User: How does this nanobody sit on its target, a GIY-YIG domain-containing protein?

Target: MNYVYILKCEDETLYTGWTNDLEKRFKAHKEGKGAKYTRGRGPLELVYFEEYEEKSLALKREYEIKKMKRADKLKLIEKKK

Starting nanobody: QLQLVESGGGLVQAGGSMRLSCAASGTISNYVVGWHRQAPGKQRELVARIRLDAPRYDDSVKGRFTISRDNTKNTVYLQMNSLKVEDTAVYYCAAIRKIYSGGGPEETQYWGQGTQVTVSS

Backbone model:
């Protein structure tokens, strides 16, 4: 299973990523091993994810979310569903 | 098949507190778990939901209700403080998983049978 996710850093910046193991990837981010961008920006909060059967669809969605303006990313995060 | 069982409901005086529990029969980490309520004659409404460890609340309950999860027990909680008569309803736990594929999104929902919360004045 493939996940596209958003992390919120302590400074309120948003990081978008992809993984095939969401729990393991989030643990790596918290330990400072996930990405250069999130290193030293803890504590981190995993605020959003989408689940995809196919990697190609997840990677396309990751790219789309990375291009979104902050306001649009916040709309994704604040959806009740 | 995921089964959800709510507990903790009952009668409480206005201003009081109550904690609801939603015990799942299996792993819920990939689900968005929420509490919905339905008062007599009204539509069912989302009260709070938690995506992983990120909670969101309806405006009517912000600051009074807290949703949390314990993944080791496959359980989600709703702590309800400063209860009002208008909070009287049947509270339902729901677990929702949406998976995207080439044919579009597919959504799976599991619902509990509900627990009654009655707030008396």
């Amino acid at each position: 299973m493939n996940y596209v996710y958003i992390l919120k850093c302590e400074d309120e910046t948003l990081y978008t990523g992809w993984t095939n193991d969401l729990e393991k990837r989030f643990k790596a981010h918290k330990e400072g091993k996930g990405a250069k961008y999130t290193r030293g920006r803890g504590p981190l909060e995993l605020v959003y994810f989408e689940e995809y059967e196919e990697k190609s669809l997840a990677l396309k969605r990751e790219y789309e979310i990375k291009k979104m303006k902050r306001a649009d990313k916040l709309k994704l995060i604040e959806k009740k569903k | 098949q995921l089964q959800l069982v709510e507990s903790g409901g009952g009668l409480v005086q206005a201003g009081g507190s109550m904690r609801l529990s939603c015990a799942a029969s299996g792993t819920i980490s990939n689900y968005v778990v929420g509490w919905h309520r339905q008062a007599p004659g009204k539509q069912r409404e989302l009260v709070a939901r938690i995506r992983l460890d990120a909670p969101r609340y309806d405006d009517s309950v912000k600051g009074r209700f807290t949703i949390s999860r314990d993944n080791t027990k496959n359980t989600v909680y709703l702590q309800m403080n400063s209860l009002k008569v208008e909070d009287t309803a049947v509270y339902y736990c729901a677990a929702i998983r949406k998976i995207y594929s080439g044919g579009g999104p597919e959504e799976t929902q599991y619902w509990g049978q509900g627990t009654q919360v009655t707030v008396s004045s």

Model: All structures and binding outcomes here are computed, not measured. Numbering runs sequentially along each chain.

In the binder's CDR3, Tyr100 pairs its backbone with target Glu51 and Glu53, Ile99 rests against those residues and Met1, and Arg97 forms a salt bridge with target Glu51. In CDR2, Arg51 lies against target Tyr48 and Phe49, Leu52 against target Leu22, Leu46 and Phe49, and Ala54 against target Val47. Binder Arg49 hydrogen-bonds to the target backbone at Ile77 and Lys79, while binder Arg56 pairs with target Glu78. This design is the initial running best.

User: What happens with the binder substitutions asparagine 30 to tyrosine, alanine 54 to valine, arginine 97 to asparagine and lysine 98 to isoleucine?

Model: Predicted binding is far weaker, with no reliable pose. Asn97 cannot keep the salt bridge to target Glu51, and Tyr30 may disrupt a hydrogen bond to target Tyr3.

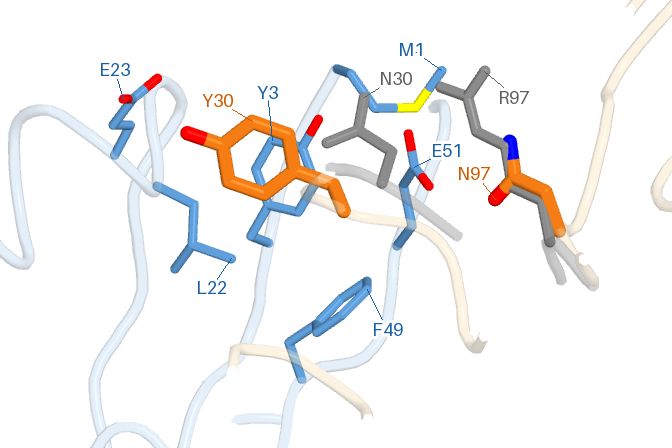
Asparagine 30 to tyrosine and arginine 97 to asparagine, overlaid near target Tyr3 and Glu51, with old side chains gray, new ones orange and target residues blue. In every panel, a dashed line is a polar contact in that particular model; the text follows the consensus of the predictions, so the two can differ.

User: And aspartate 58 to histidine, isoleucine 99 to tyrosine, tyrosine 100 to lysine and serine 101 to glutamate?

Model: These are expected to hurt greatly. The new contacts are uncertain, but Glu101 would put negative charge where serine meets target Glu53.

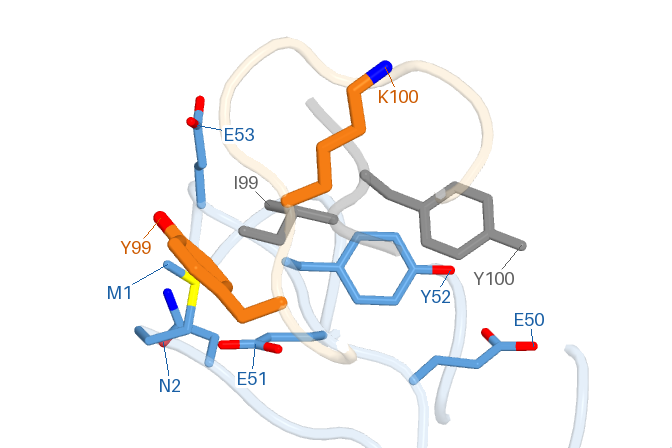
Tyrosine 100 to lysine and isoleucine 99 to tyrosine, overlaid near target Glu50 through Glu53.

User: What about asparagine 30 to leucine, arginine 51 to methionine, alanine 54 to leucine and tyrosine 100 to lysine?

Model: The set is predicted to be tolerated, leaving the running best unchanged. Leu30 trades its hydrogen bond for packing on target Tyr3, Leu22, Glu23 and Phe49. Lys100 keeps the backbone pairing and adds a salt bridge to target Glu50. Lost contacts with target Ile77 and Glu78 may offset these gains.

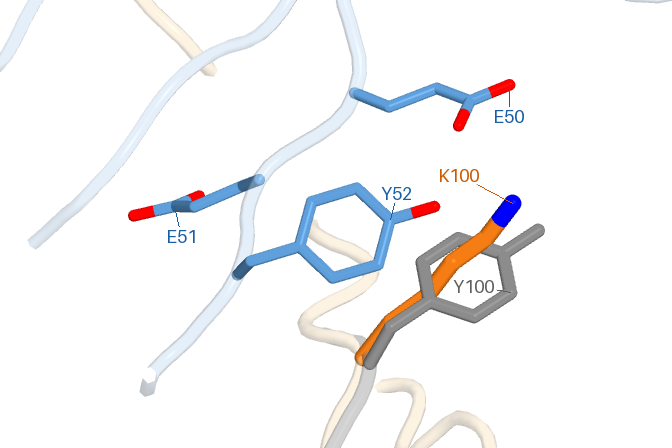
Tyrosine 100 to lysine beside target Glu50, Glu51 and Tyr52.

User: Arginine 49 to glutamate, arginine 51 to glutamate, leucine 52 to isoleucine and aspartate 53 to asparagine?

Model: This trial is predicted to be very damaging, and its placement is unclear. Glutamate cannot donate the hydrogen bonds that Arg49 offers the target backbone, which may contribute.

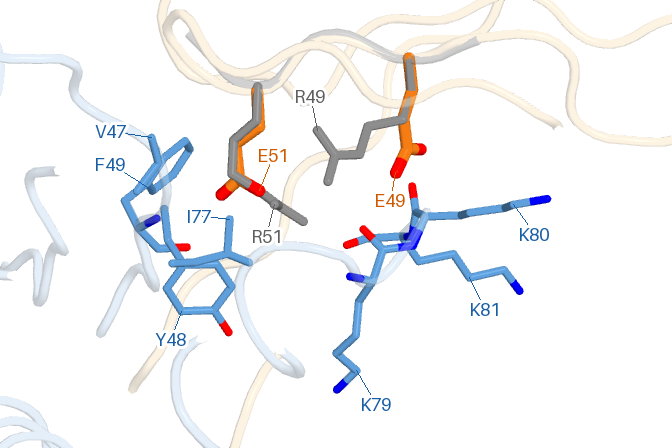
Arginines 49 and 51 to glutamate, overlaid near target Phe49, Ile77 and Lys79.

User: Arginine 49 to valine, arginine 51 to aspartate, lysine 98 to asparagine and isoleucine 99 to lysine?

Model: Predicted binding is much weaker. No dependable pose emerges, though the shorter CDR2 side chains probably cannot span the gaps that the arginines fill.

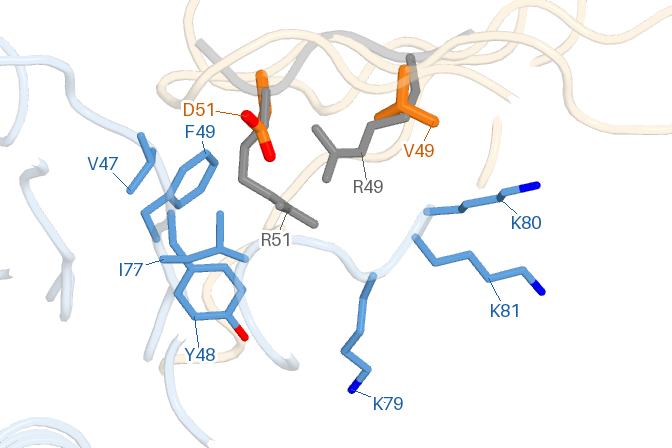
Arginine 51 to aspartate and arginine 49 to valine, overlaid near target Tyr48, Phe49 and Ile77.

User: How do asparagine 30 to aspartate and leucine 52 to tyrosine fare?

Model: They are expected to hurt badly. The geometry is unresolved, but tyrosine may be too bulky for leucine's place among target Leu22, Leu46 and Phe49.

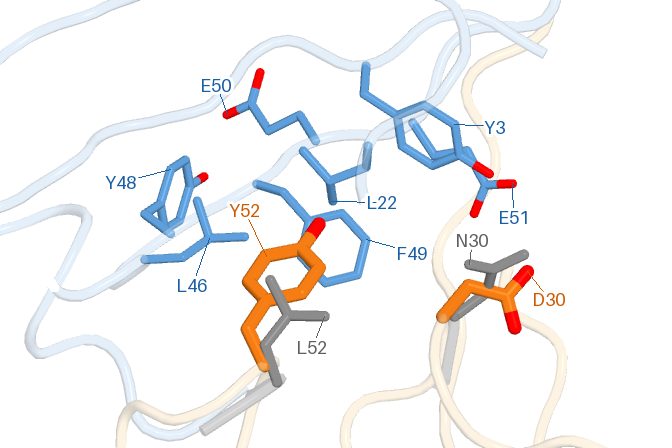
Leucine 52 to tyrosine and asparagine 30 to aspartate, overlaid near target Tyr3, Leu22 and Leu46.

User: Asparagine 30 to serine, arginine 51 to glutamate and tyrosine 100 to phenylalanine?

Model: Far weaker binding is predicted, without a trustworthy pose. Phenylalanine could keep the backbone pairing, so one suspect is the charge reversal beside target Tyr48 and Phe49.

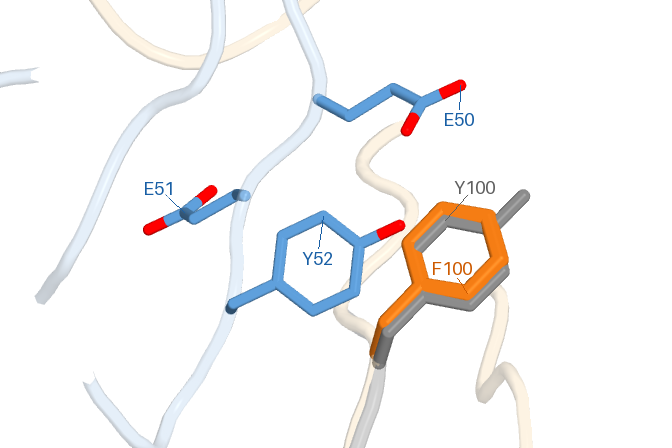
Tyrosine 100 to phenylalanine beside target Glu50, Glu51 and Tyr52.

User: Arginine 51 to aspartate, leucine 52 to tyrosine, arginine 56 to aspartate and lysine 98 to histidine?

Model: These are predicted to be damaging. Their contacts are uncertain, but Asp56 could turn the attraction to target Glu78 into repulsion.

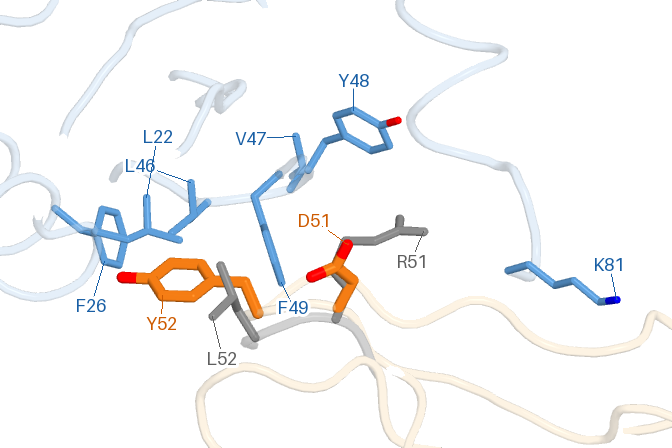
Arginine 51 to aspartate and leucine 52 to tyrosine, overlaid near target Leu46 and Phe49.

User: What of arginine 56 to methionine, arginine 97 to lysine and tyrosine 100 to phenylalanine?

Model: They are expected to hurt severely, leaving no clear pose. Methionine cannot form the salt bridge to target Glu78, and lysine may reach target Glu51 less well than arginine.

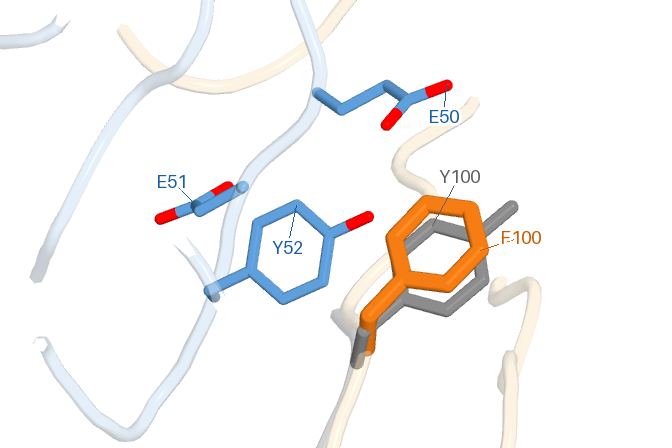
Tyrosine 100 to phenylalanine near target Glu50 and Tyr52.

User: Arginine 49 to glutamine with isoleucine 99 to aspartate?

Model: Predicted binding is far weaker. The arrangement is in doubt, but aspartate would replace nonpolar packing with a like charge beside target Glu51 and Glu53.

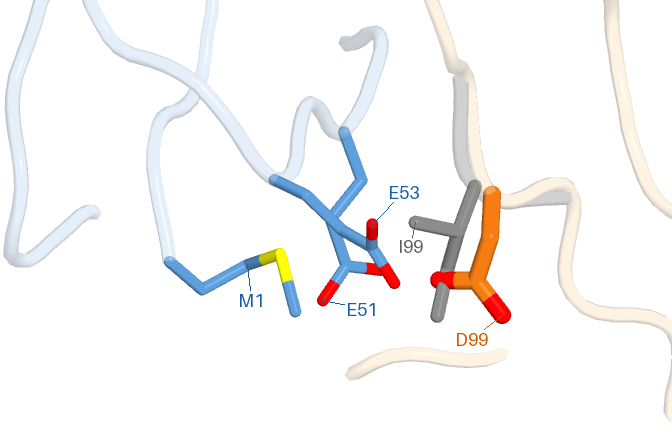
Isoleucine 99 to aspartate, overlaid near target Met1, Glu51 and Glu53.

User: Arginine 51 to methionine, alanine 54 to leucine and isoleucine 99 to threonine?

Model: This combination is expected to hurt, and cannot be placed reliably. The first two substitutions also appear in the tolerated set, so smaller, polar Thr99 is a suspect, although the backgrounds differ.

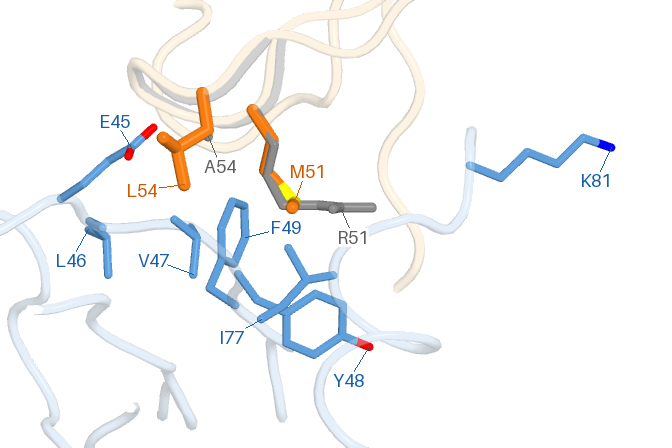
Arginine 51 to methionine and alanine 54 to leucine, overlaid near target Val47 and Phe49.

User: Arginine 51 to methionine, leucine 52 to isoleucine and tyrosine 100 to arginine?

Model: Predicted binding is stronger, and this becomes the running best. Met51 lies against target Leu46, Val47 and Phe49, Ile52 reaches target Glu23 and Phe26, and Arg100 preserves the backbone pairing. Binder Asp53 gains a salt bridge to target Lys30, while binder Arg49 loses its original hydrogen bonds. CDR2 may fit the hydrophobic patch better, but no substitution is isolated.

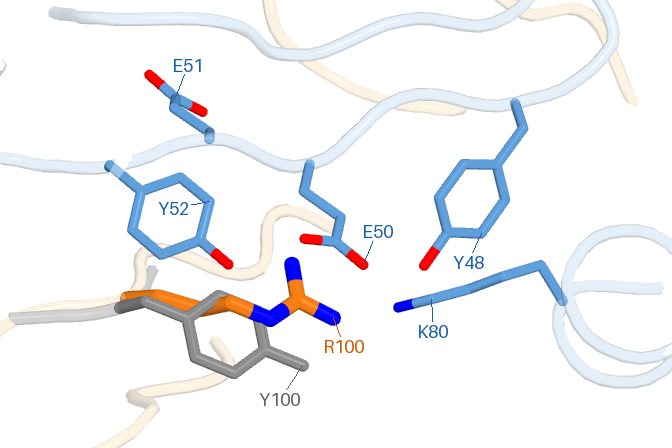
Tyrosine 100 to arginine beside target Glu50, Glu51 and Tyr52.

User: On that design, valine 32 to methionine and alanine 54 to valine?

Model: The pair is predicted to be damaging. Met32 loses valine's contact with target Phe49. Val54 adds target Phe26 and Glu45 to alanine's contact with target Leu46, apparently without compensating.

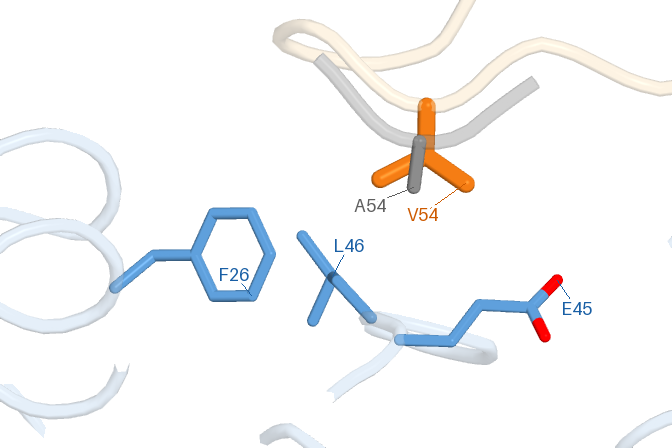
Alanine 54 to valine beside target Phe26, Glu45 and Leu46.

User: Alanine 54 to leucine, serine 101 to glycine and glycine 102 to serine?

Model: Weaker binding is predicted. Position 54 shifts from target Leu46 to Val47, Gly101 only grazes target Glu53, and position 102 loses its backbone hydrogen bond to target Glu54. CDR3 may therefore hold more loosely.

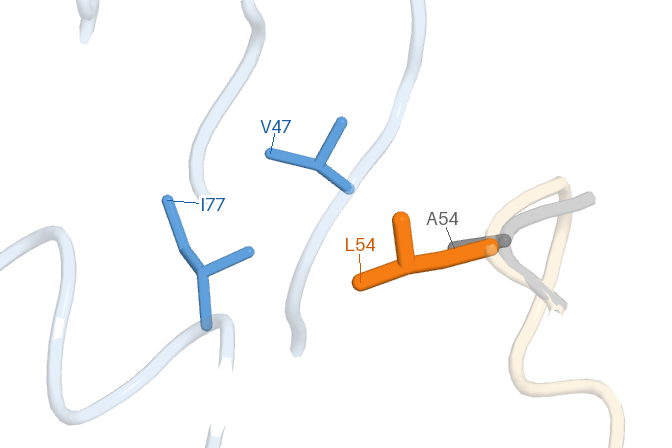
Alanine 54 to leucine, overlaid near target Val47 and Ile77.

User: Arginine 56 to glutamine and arginine 100 to lysine?

Model: These are expected to hurt. Gln56 gains a hydrogen bond to the backbone of target Val47, and Lys100 a salt bridge to target Glu50, while binder Asn71 loses its bond to target Glu23. The contacts do not clearly explain the result.

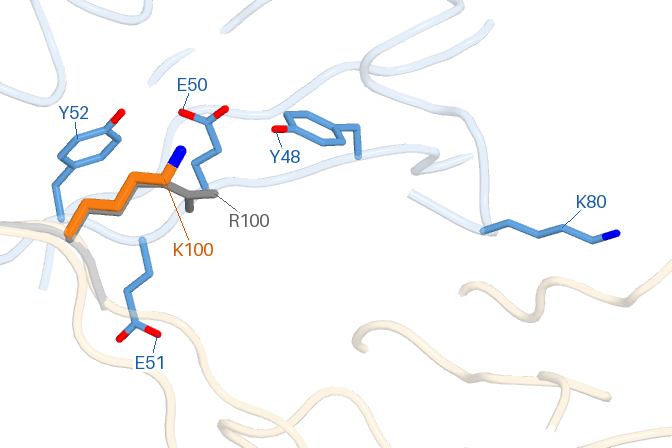
Arginine 100 to lysine beside target Glu50, Glu51 and Tyr52.

User: How about arginine 49 to asparagine and arginine 97 to lysine?

Model: They are predicted to be highly damaging, with no settled pose. Shorter side chains may compromise both the hydrogen bond to the backbone of target Lys81 and the salt bridge to target Glu51.

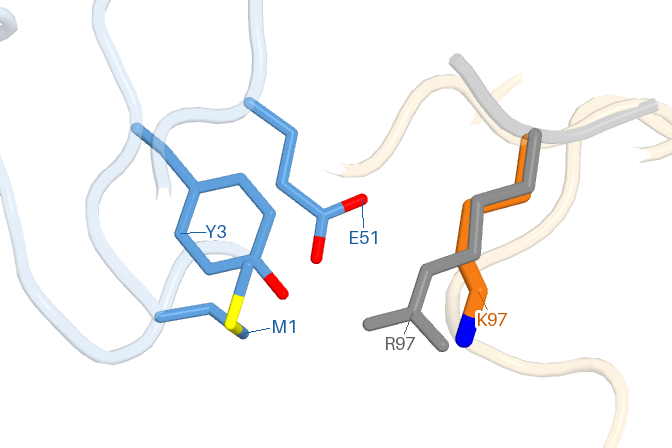
Arginine 97 to lysine, overlaid near target Met1, Tyr3 and Glu51.

User: Proline 55 to valine and isoleucine 99 to leucine?

Model: Predicted binding is much weaker, and the new contacts are unknown. Proline only brushes target Glu45 but may shape CDR2, while leucine's different branching may fit poorly against target Met1, Glu51 and Glu53.

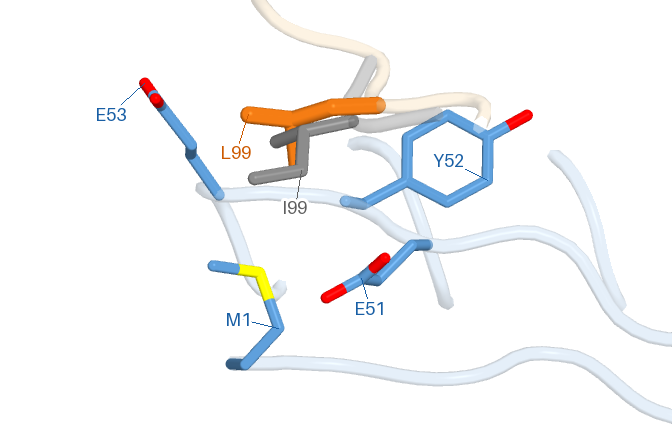
Isoleucine 99 to leucine beside target Met1, Glu51 and Glu53.

User: Serine 29 to threonine, methionine 51 to arginine, isoleucine 96 to tyrosine and arginine 100 to tyrosine?

Model: Together they are predicted to be advantageous, giving a new running best. Restored Arg51 lies along target Tyr48 and Phe49 and hydrogen-bonds to the target backbone at Ile77, Lys79 and Lys81. Tyr96 meets target Lys81, where isoleucine has no stable contact. Tyr100 keeps the backbone pairing, and Thr29 has no steady partner. A firmer hold on the target's C-terminal end may explain the gain.

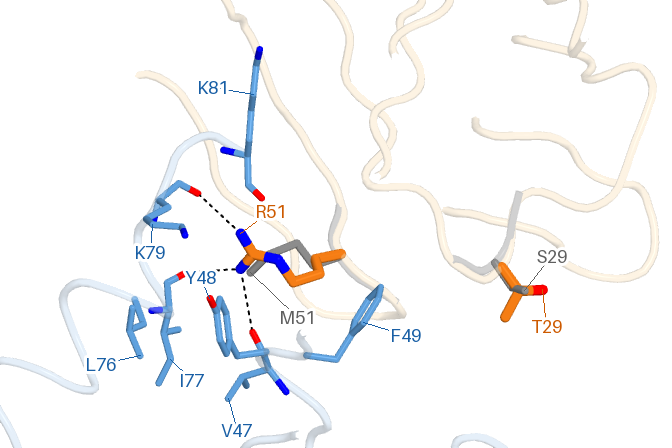
Methionine 51 to arginine and serine 29 to threonine, overlaid with target Phe49, Ile77 and Lys81.

User: From there, isoleucine 52 to leucine and glycine 102 to leucine?

Model: The pair is expected to help and is carried forward. Leu52 keeps the contacts with target Leu46 and Phe49. Leu102 settles against target Glu54 and Leu57, which glycine only skims, and its backbone hydrogen-bonds to that glutamate. This added packing plausibly contributes, though binder Thr29 also gains contact with target Leu22.

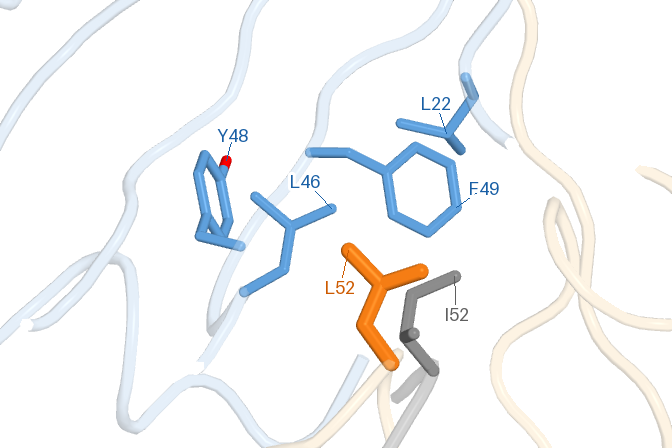
Isoleucine 52 to leucine beside target Leu22, Leu46 and Phe49.

User: Which design is best overall?

Model: That last variant, whose predicted binding is far stronger than the start's, with a confidently modelled interface. Its net substitutions are serine 29 to threonine, isoleucine 96 to tyrosine and glycine 102 to leucine.

Final nanobody: QLQLVESGGGLVQAGGSMRLSCAASGTITNYVVGWHRQAPGKQRELVARIRLDAPRYDDSVKGRFTISRDNTKNTVYLQMNSLKVEDTAVYYCAAYRKIYSLGGPEETQYWGQGTQVTVSS

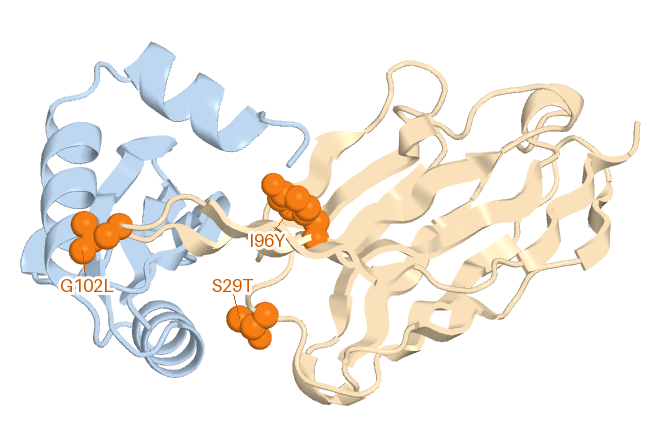
The final complex, with the target pale blue, the binder pale orange and side chains that differ from the start as orange spheres.

User: What does this target want from a binder?

Model: The predictions favor a CDR3 that pairs its backbone with target Glu51 and Glu53. Tyrosine, arginine and lysine can each keep that pairing at binder position 100. Around it, they favor Arg97 for the salt bridge, branched, nonpolar Ile99 for packing, and Leu102 to reach target Leu57.

In CDR2, they favor leucine or isoleucine at 52 on the hydrophobic patch, Asp53 opposite target Lys30, a small residue at 54, and arginines at 49 and 51 to donate hydrogen bonds to the target's C-terminal backbone. Methionine can also serve at 51. At the edges, binder Tyr96 meets target Lys81, and binder Thr29 hydrogen-bonds to target Glu23.

They disfavor acidic residues at binder positions 49, 51, 56, 99 and 101, tyrosine at 52, and even conservative replacements of Arg97 or Ile99. Because every trial combines substitutions, these preferences for individual positions remain inferences.